# Minibinder design against a phosphate transport regulator

The target is a phosphate transport regulator from Verrucomicrobiota.

Target sequence: MFSLFKKDDTFYTLLEASAAEARNCALLLKDVIPHLGGDTSAQLDAIRQSRRKHKKLTQGITEELCKTFITPLDREDIESLNSALNKVPKTVEKIAERLSVCPVQFTHDIVSKQISLLEQATNEVISMVGLLRKKASIDQIQDMQDRLQHIEGDGDKMLMDLLKQLYNGKIEPIEVIILKDLYELLERAIDRCRDAGNVVFQVVLKYS

Starting binder sequence: GITVEAARSGDIVLFRIEFNPKGTDDEDDNVVFYVFVNKDKPKVTVELKSEDVKVKAEAEVEGKTDILDVRITILDN

Predicted complex (target, then binder):
């Protein structure tokens, strides 16, 4: 019995599952919007369950690193990607909690546009992580990286426009503080997707 | 450290409290919560729970100066 069989499929499978669950968590935010102003407890519970499932995947990757002597990628790279992927659903849970208890009125259409960008960003992250097992070339991943950076740029521009409206909209200072926090937190989730994509891109560069 | 930001709308004061309960400099670990106080009801106590953290915030108006004190206690979770 060869006890040294490689587990390289295991790490790719776990990282892909992590990216998929991060996207699932982000998609669940869309379900919160129709229930704002009413009872959002079911939608928040669904997001909390997705976050807990993702934490188990994060822990599972760390435990697998402890048990494995030969890994298909540098251990530092697996740890960096695991950490970057974990921050996506962590931020999503914060957004859901903030939306569920937001004491001020905000435009649901604007928040829905930020969530749509997050959905697009998580889709690119899944695609990029999926290329790691395929030993993709830089050319294959470059378009995904460019799209993800474009999505993040759109999010940055959207945030800037929202902040300008917030400061020039003659609303109360309490509302400015709360809405600024909400809009920045939504943009942060998009930024965390870009960060995860950057880790994948750097891994591909290293092995190209 | 703890960052406190305050704002007023009429007779309501908001304290925005941000801190890192794990003692890191990672903003993803930061906790933000809001304490609303009315100057006619100068003491408010709020207990907040997150996944890994339980926080108690106490806010009050001190005397004649309109200075609001905020005390934050991190509780076992």
């Amino acid at each position: 019995m060869f006890s040294l069989f490689k587990k390289d499929d295991t790490f790719y499978t776990l990282l892909e599952a992590s990216a998929a669950e991060a996207r699932n968590c982000a998609l669940l935010l869309k379900d919160v919007i129709p229930h704002l102003g009413g009872d959002t407890s079911a939608q928040l519970d669904a997001i909390r369950q997705s976050r807990r499932k993702h934490k188990k995947l994060t822990q599972g990757i760390t435990e697998e690193l402890c048990k494995t002597f030969i890994t298909p990628l540098d251990r530092e790279d697996i740890e960096s990607l695991n950490s970057a992927l974990n921050k996506v659903p962590k931020t999503v849970e914060k957004i859901a909690e903030r939306l569920s208890v937001c004491p001020v009125q905000f435009t649901h259409d604007i928040v829905s546009k930020q969530i749509s960008l997050l959905e697009q960003a998580t889709n690119e992250v899944i695609s990029m992580v999926g290329l790691l097992r395929k030993k993709a070339s830089i050319d294959q991943i470059q378009d995904m990286q460019d799209r993800l950076q474009h999505i993040e740029g759109d999010g940055d521009k959207m945030l800037m426009d929202l902040l300008k409206q917030l400061y020039n909209g003659k609303i109360e200072p309490i509302e400015v503080i709360i809405l600024k926090d909400l809009y920045e937190l939504l943009e942060r989730a998009i930024d965390r997707c870009r960060d995860a994509g950057n880790v994948v891109f750097q891994v591909v560069l290293k092995y190209s | 450290g703890i960052t406190v930001e305050a704002a007023r709308s009429g007779d309501i004061v908001l304290f925005r409290i941000e801190f890192n309960p794990k003692g890191t400099d990672d903003e993803d670990d930061n906790v933000v919560f809001y304490v609303f106080v009315n100057k006619d009801k100068p003491k408010v106590t709020v207990e907040l729970k997150s996944e890994d953290v339980k926080v108690k915030a106490e806010a009050e108006v001190e005397g004649k100066t309109d200075i609001l004190d905020v005390r934050i206690t991190i509780l076992d979770n």

All structures and effects on binding here are computed and remain untested by experiment.

## 1. R16Y, F36Y and E51S

Incorporating R16Y, F36Y and E51S into the starting binder is predicted to reduce affinity. On binder strand 2, Tyr16 offers target Asp181 a hydrogen bond where arginine forms a salt bridge. On strand 3, Tyr36 keeps target Pro103 but trades Ile178 for Ile174. Loop residue Ser51 gives up a salt bridge to target Lys55 and hydrogen-bonds with Lys55 and Glu93. The lost charge pairs may explain the drop, but no single swap can be blamed.

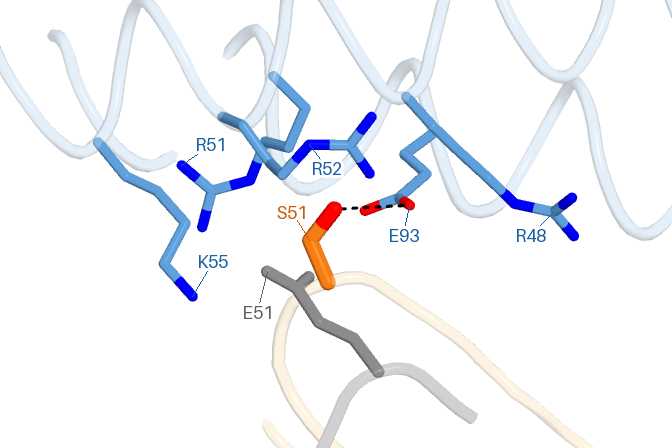
E51S, with the old side chain in gray, the new one in orange and target Arg48, Arg51, Arg52, Lys55 and Glu93 in blue. Here and below, any dashes link polar atoms that lie close in one sampled model; the description keeps to bonds found in a majority of the models.

## 2. N30D

In the N30D mutant, predicted recognition of the target is about equal to that of the running best, still the starting binder. Both versions of this loop residue make a backbone hydrogen bond to target Lys94, and the added charge finds no salt bridge. Asn30 stays.

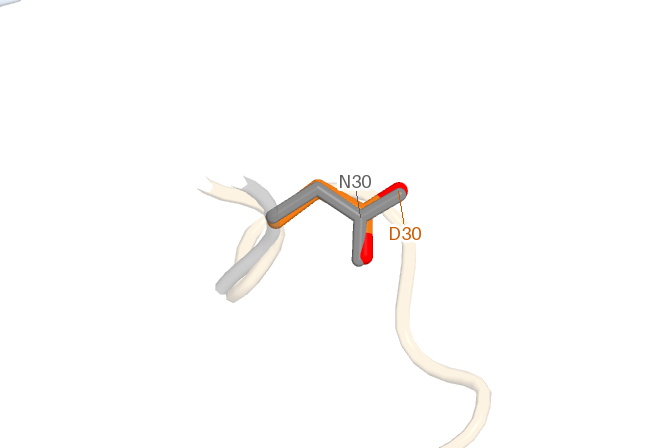
N30D, with no target residue close enough to draw.

## 3. V53A

In our computational screen, V53A is predicted to leave binding essentially unchanged. Neither valine nor the smaller alanine makes steady contact with the target from this site on strand 5, and the swap is dropped.

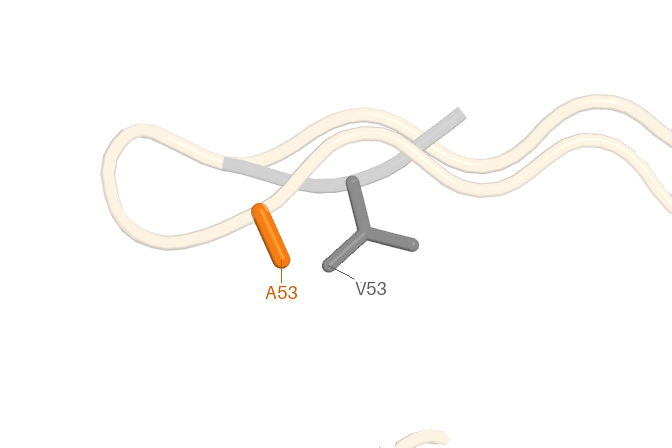
V53A, with no target residue in drawing range.

## 4. T24D

Benchmarked against the running best, the T24D mutant ranks about equally for predicted binding. Nearby acidic residues in the binder loop pair with target lysines and arginines, but Asp24, like threonine, finds no lasting partner. Thr24 stays.

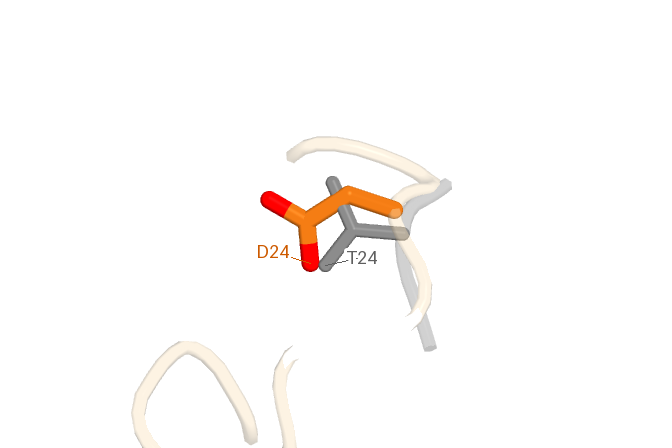
T24D, with no target residue near enough to show.

## 5. S9D

Once S9D is introduced, binding is expected to stay about level with the running best. On strand 1, Ser9 hydrogen-bonds to target Glu172. Aspartate still rests against Glu172 and Ile174, but loses that bond and brings two negative charges together. The site appears to tolerate this, though the swap is not kept.

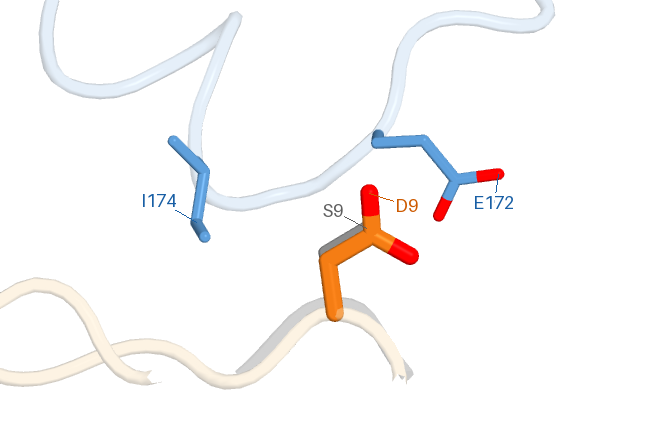
S9D beside target Glu172 and Ile174.

## 6. L48K, K49E and V55A

Together, L48K, K49E and V55A are predicted to make a tighter binder than the running best. None of the original residues has a steady target contact. On strand 4, Lys48 now forms a salt bridge with target Glu97, and Glu49 makes a backbone hydrogen bond to target Arg48. Ala55, on strand 5, remains unengaged.

Elsewhere, binder Tyr34 gains packing against target Asp181, and binder Phe36 shifts from target Ile178 to Ile174. The new polar contacts plausibly help by extending the interface, although the swaps are not tested separately. All three carry forward as the new running best.

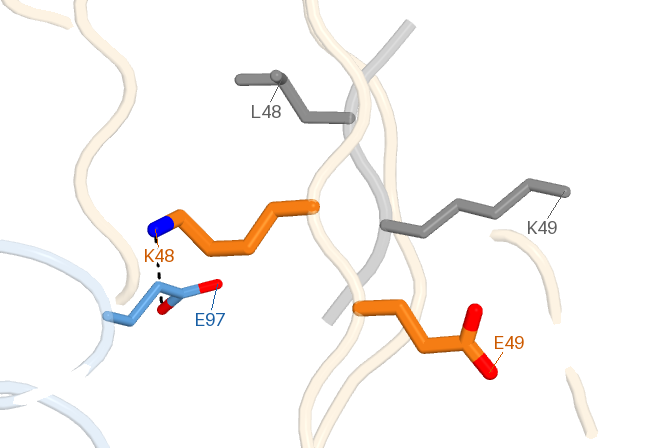
K49E and L48K with target Glu97.

## 7. E49Y

Incorporating E49Y is expected to reduce affinity. The backbone hydrogen bond to target Arg48 disappears, and tyrosine makes no stable contact in return. A backbone bond needs no particular side chain, so glutamate may act indirectly, perhaps by favoring the strand's approach to a positive patch. Glu49 stays.

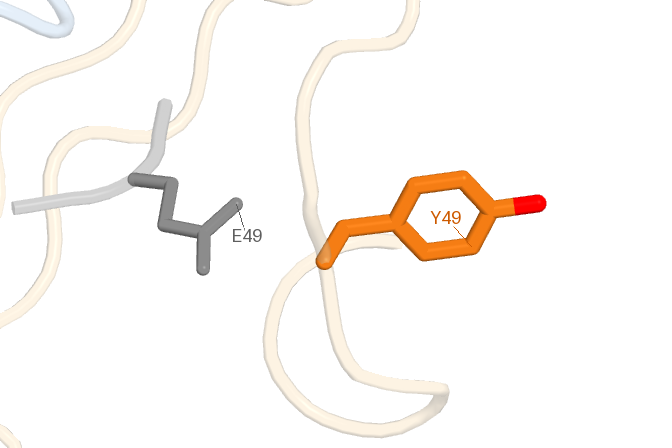
E49Y, with the old binder laid onto the new pose and no target residue close enough to draw.

## 8. L14I, R16F and D52H

In the L14I, R16F and D52H mutant, predicted recognition of the target is far poorer than in the running best. Before the swaps, binder Leu14 lies against target Ile174, Ile177 and Ile178. Binder Arg16 forms a salt bridge with target Asp181, as binder Asp52 does with target Arg51 and Lys55.

The mutant cannot be placed reliably on the target, so its contacts are unknown. Removing both charges while reshaping a hydrophobic contact could explain the large loss. None of the swaps is kept.

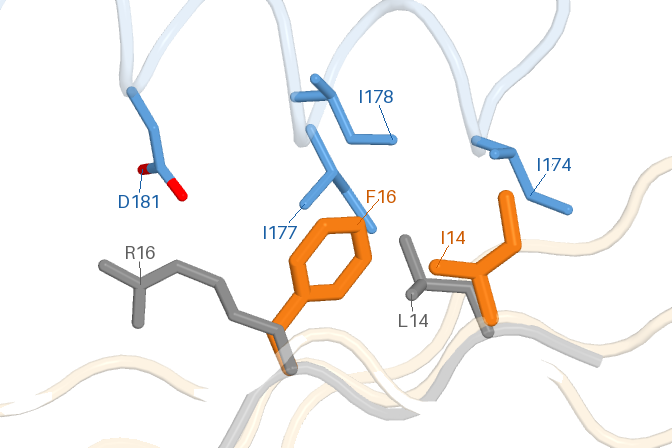
L14I and R16F, with the mutant laid onto the earlier design's pose beside target Ile174, Ile177, Ile178 and Asp181.

## 9. R71K

Our screen predicts that R71K leaves binding about the same. This strand 6 swap preserves the positive charge, and neither residue steadily engages the target. Arg71 stays.

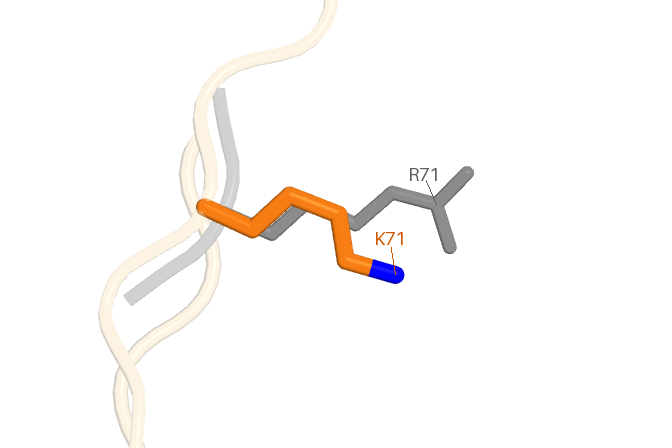
R71K, with no target residue in drawing range.

## 10. T65D

Compared with the running best, the T65D mutant ranks about level for computed binding. This loop position has no consistent target partner before or after. Binder Glu5 loses its packing against target Ile177, apparently at little cost. The swap is set aside.

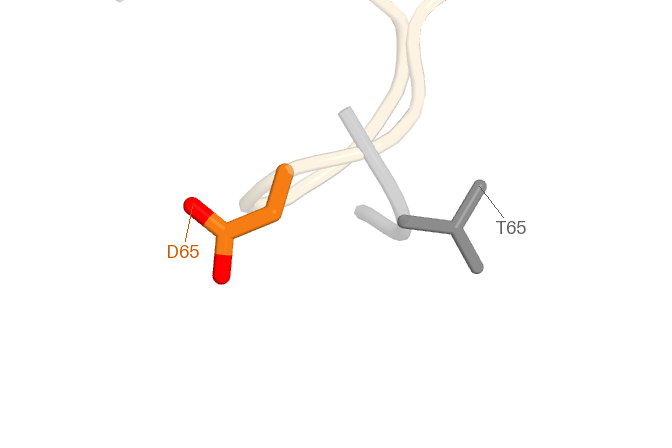
T65D, with the old binder overlaid on the new pose and no target residue near enough to show.

## 11. D76P

With D76P in place, binding is expected to remain close to that of the running best. Proline removes a charge and constrains the backbone, but this strand 6 site is near the chain's end and holds no steady target contact in either form. Asp76 stays.

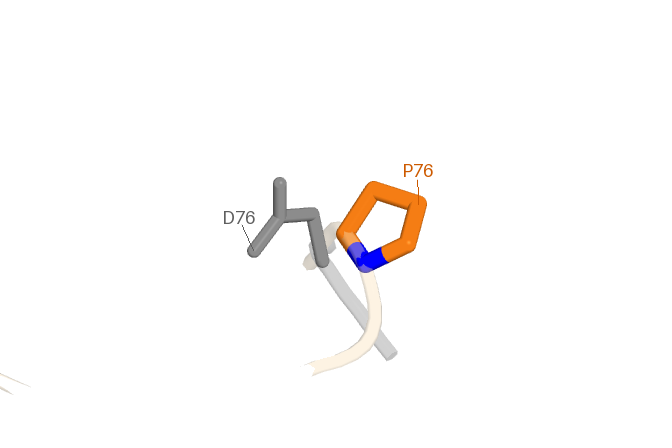
D76P, with no target residue close enough to draw.

## 12. I12Q, L14K and F36L

I12Q, L14K and F36L are predicted to make a looser binder than the running best. Lys14 gains salt bridges to target Glu172 and Glu175 and keeps Ile174, but loses Ile177 and Ile178. Leu36 lacks phenylalanine's packing against target Pro103 and Ile174, and Gln12 loses a glancing contact with Ile174.

The new charge pairs seem not to repay the lost hydrophobic packing, although each swap's share is unknown. All three are dropped.

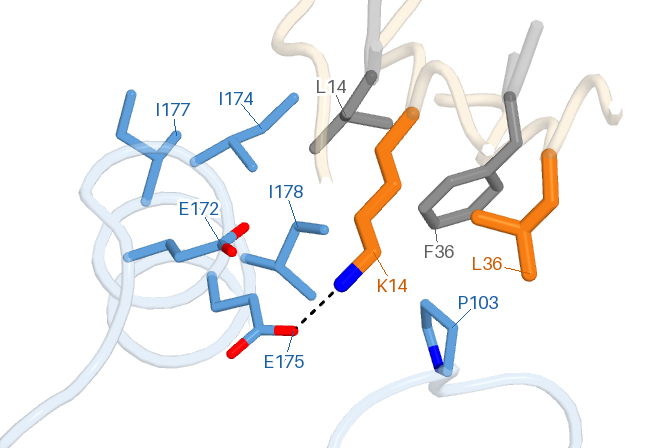
L14K and F36L with target Pro103, Glu172, Ile174, Glu175, Ile177 and Ile178.

## 13. L14M, F36Y and E51N

Incorporating L14M, F36Y and E51N lowers the predicted affinity. Met14 reaches the same target isoleucines as leucine, while Tyr36 only grazes target Pro103, Ile174 and Ile178. Binder Glu51 has a salt bridge to target Arg52 and backbone hydrogen bonds to Lys55 and Glu93, whereas Asn51 merely rests against target Lys90. The contacts point toward positions 36 and 51 without separating their effects. The running best stands.

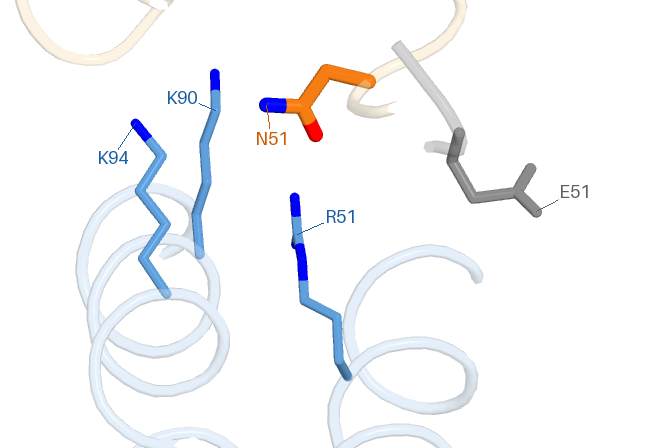
E51N, with the old binder laid onto the new pose beside target Arg51, Lys90 and Lys94.

## 14. S50T

In the S50T mutant, predicted recognition of the target improves over the running best. On strand 4, Ser50 only brushes target Glu93, and Thr50 has no steady contact. Elsewhere, binder Ala7 gains packing against target Ile177, while binder Asp28 loses a backbone hydrogen bond to target Lys90 and binder Phe36 leaves target Ile174.

These contacts do not clearly explain the gain, though threonine's preference for strands may contribute. S50T joins the running best.

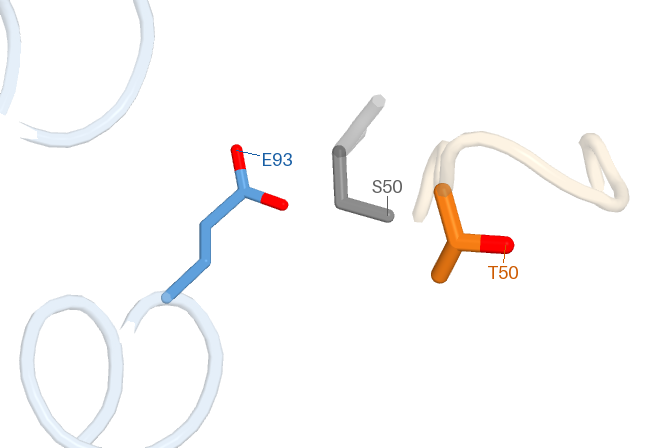
S50T with target Glu93.

## 15. E51L

In our screen, E51L is predicted to weaken binding. In the running best, binder Glu51 forms salt bridges with target Arg51 and Lys90 and lies against Lys55. Leucine loses these and only skims target Arg48. An acid probably suits this largely basic patch despite target Glu93 nearby, which also fits the mutants carrying Ser51 and Asn51. Glu51 stays.

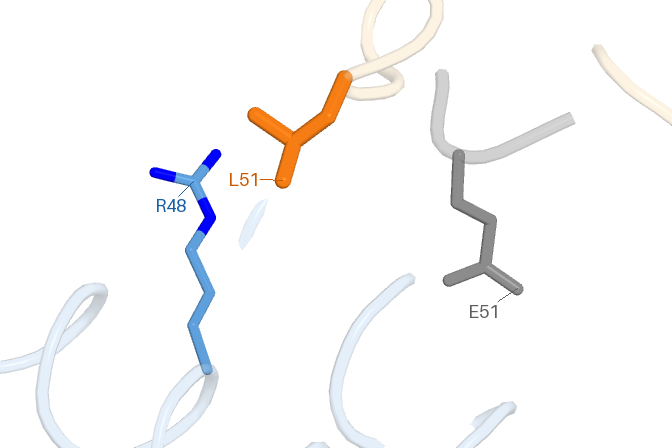
E51L, with the old binder laid onto the new pose beside target Arg48.

## 16. Y34R

Benchmarked against the running best, the Y34R mutant ranks far lower for predicted binding. On strand 3, Tyr34 nestles against target Arg98, Ile178 and Asp181 and hydrogen-bonds to Asp181. The mutant has no trustworthy bound arrangement. Arginine could in principle pair with Asp181, but losing the ring and placing a positive charge near Arg98 probably outweigh that. Tyr34 stays.

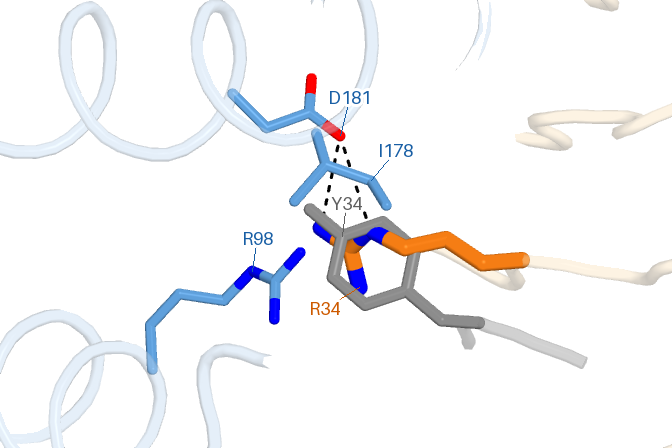
Y34R with target Arg98, Ile178 and Asp181.

## The best design

The best design carries L48K, K49E, S50T and V55A. It is predicted to bind better than the starting binder, and its interface is modeled with confidence.

Final binder sequence: GITVEAARSGDIVLFRIEFNPKGTDDEDDNVVFYVFVNKDKPKVTVEKETEDVKAKAEAEVEGKTDILDVRITILDN

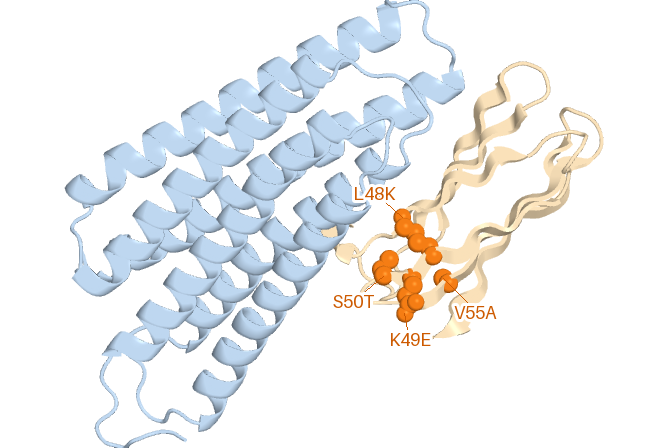
The final complex, with the target in pale blue, the binder in pale orange and side chains that differ from the start as orange spheres.

## What this target wants from a binder

The predictions favor a hydrophobic strand face, with binder Ala7 and Leu14 against the target helix bearing Ile174, Ile177 and Ile178, and binder Phe36 on target Pro103. Beside it, they favor Tyr34 and Arg16 on the binder, which combine packing with polar bonds to target Asp181. Of these positions, only 34 is tested by a lone swap.

Acidic binder loops meet the target's basic residues. Asp26, Glu27, Asp28 and Asp29 pair with target Lys87, Lys90, Arg188 and Arg192, although none is varied here. Binder Glu51 pairs with target Arg51 and Lys90, and binder Asp52 also reaches Lys90. The predictions further favor Glu49 and Thr50 on strand 4, with Lys48 and Ala55 supported only as part of a combined change.

They argue against arginine at binder position 34, leucine at 51 and tyrosine at 49, and against combinations that strip hydrophobic packing from 14 and 36 or charge from 16, 51 and 52. Lone swaps at 24, 53, 65, 71 and 76, which lack steady target contacts, bring no predicted gain.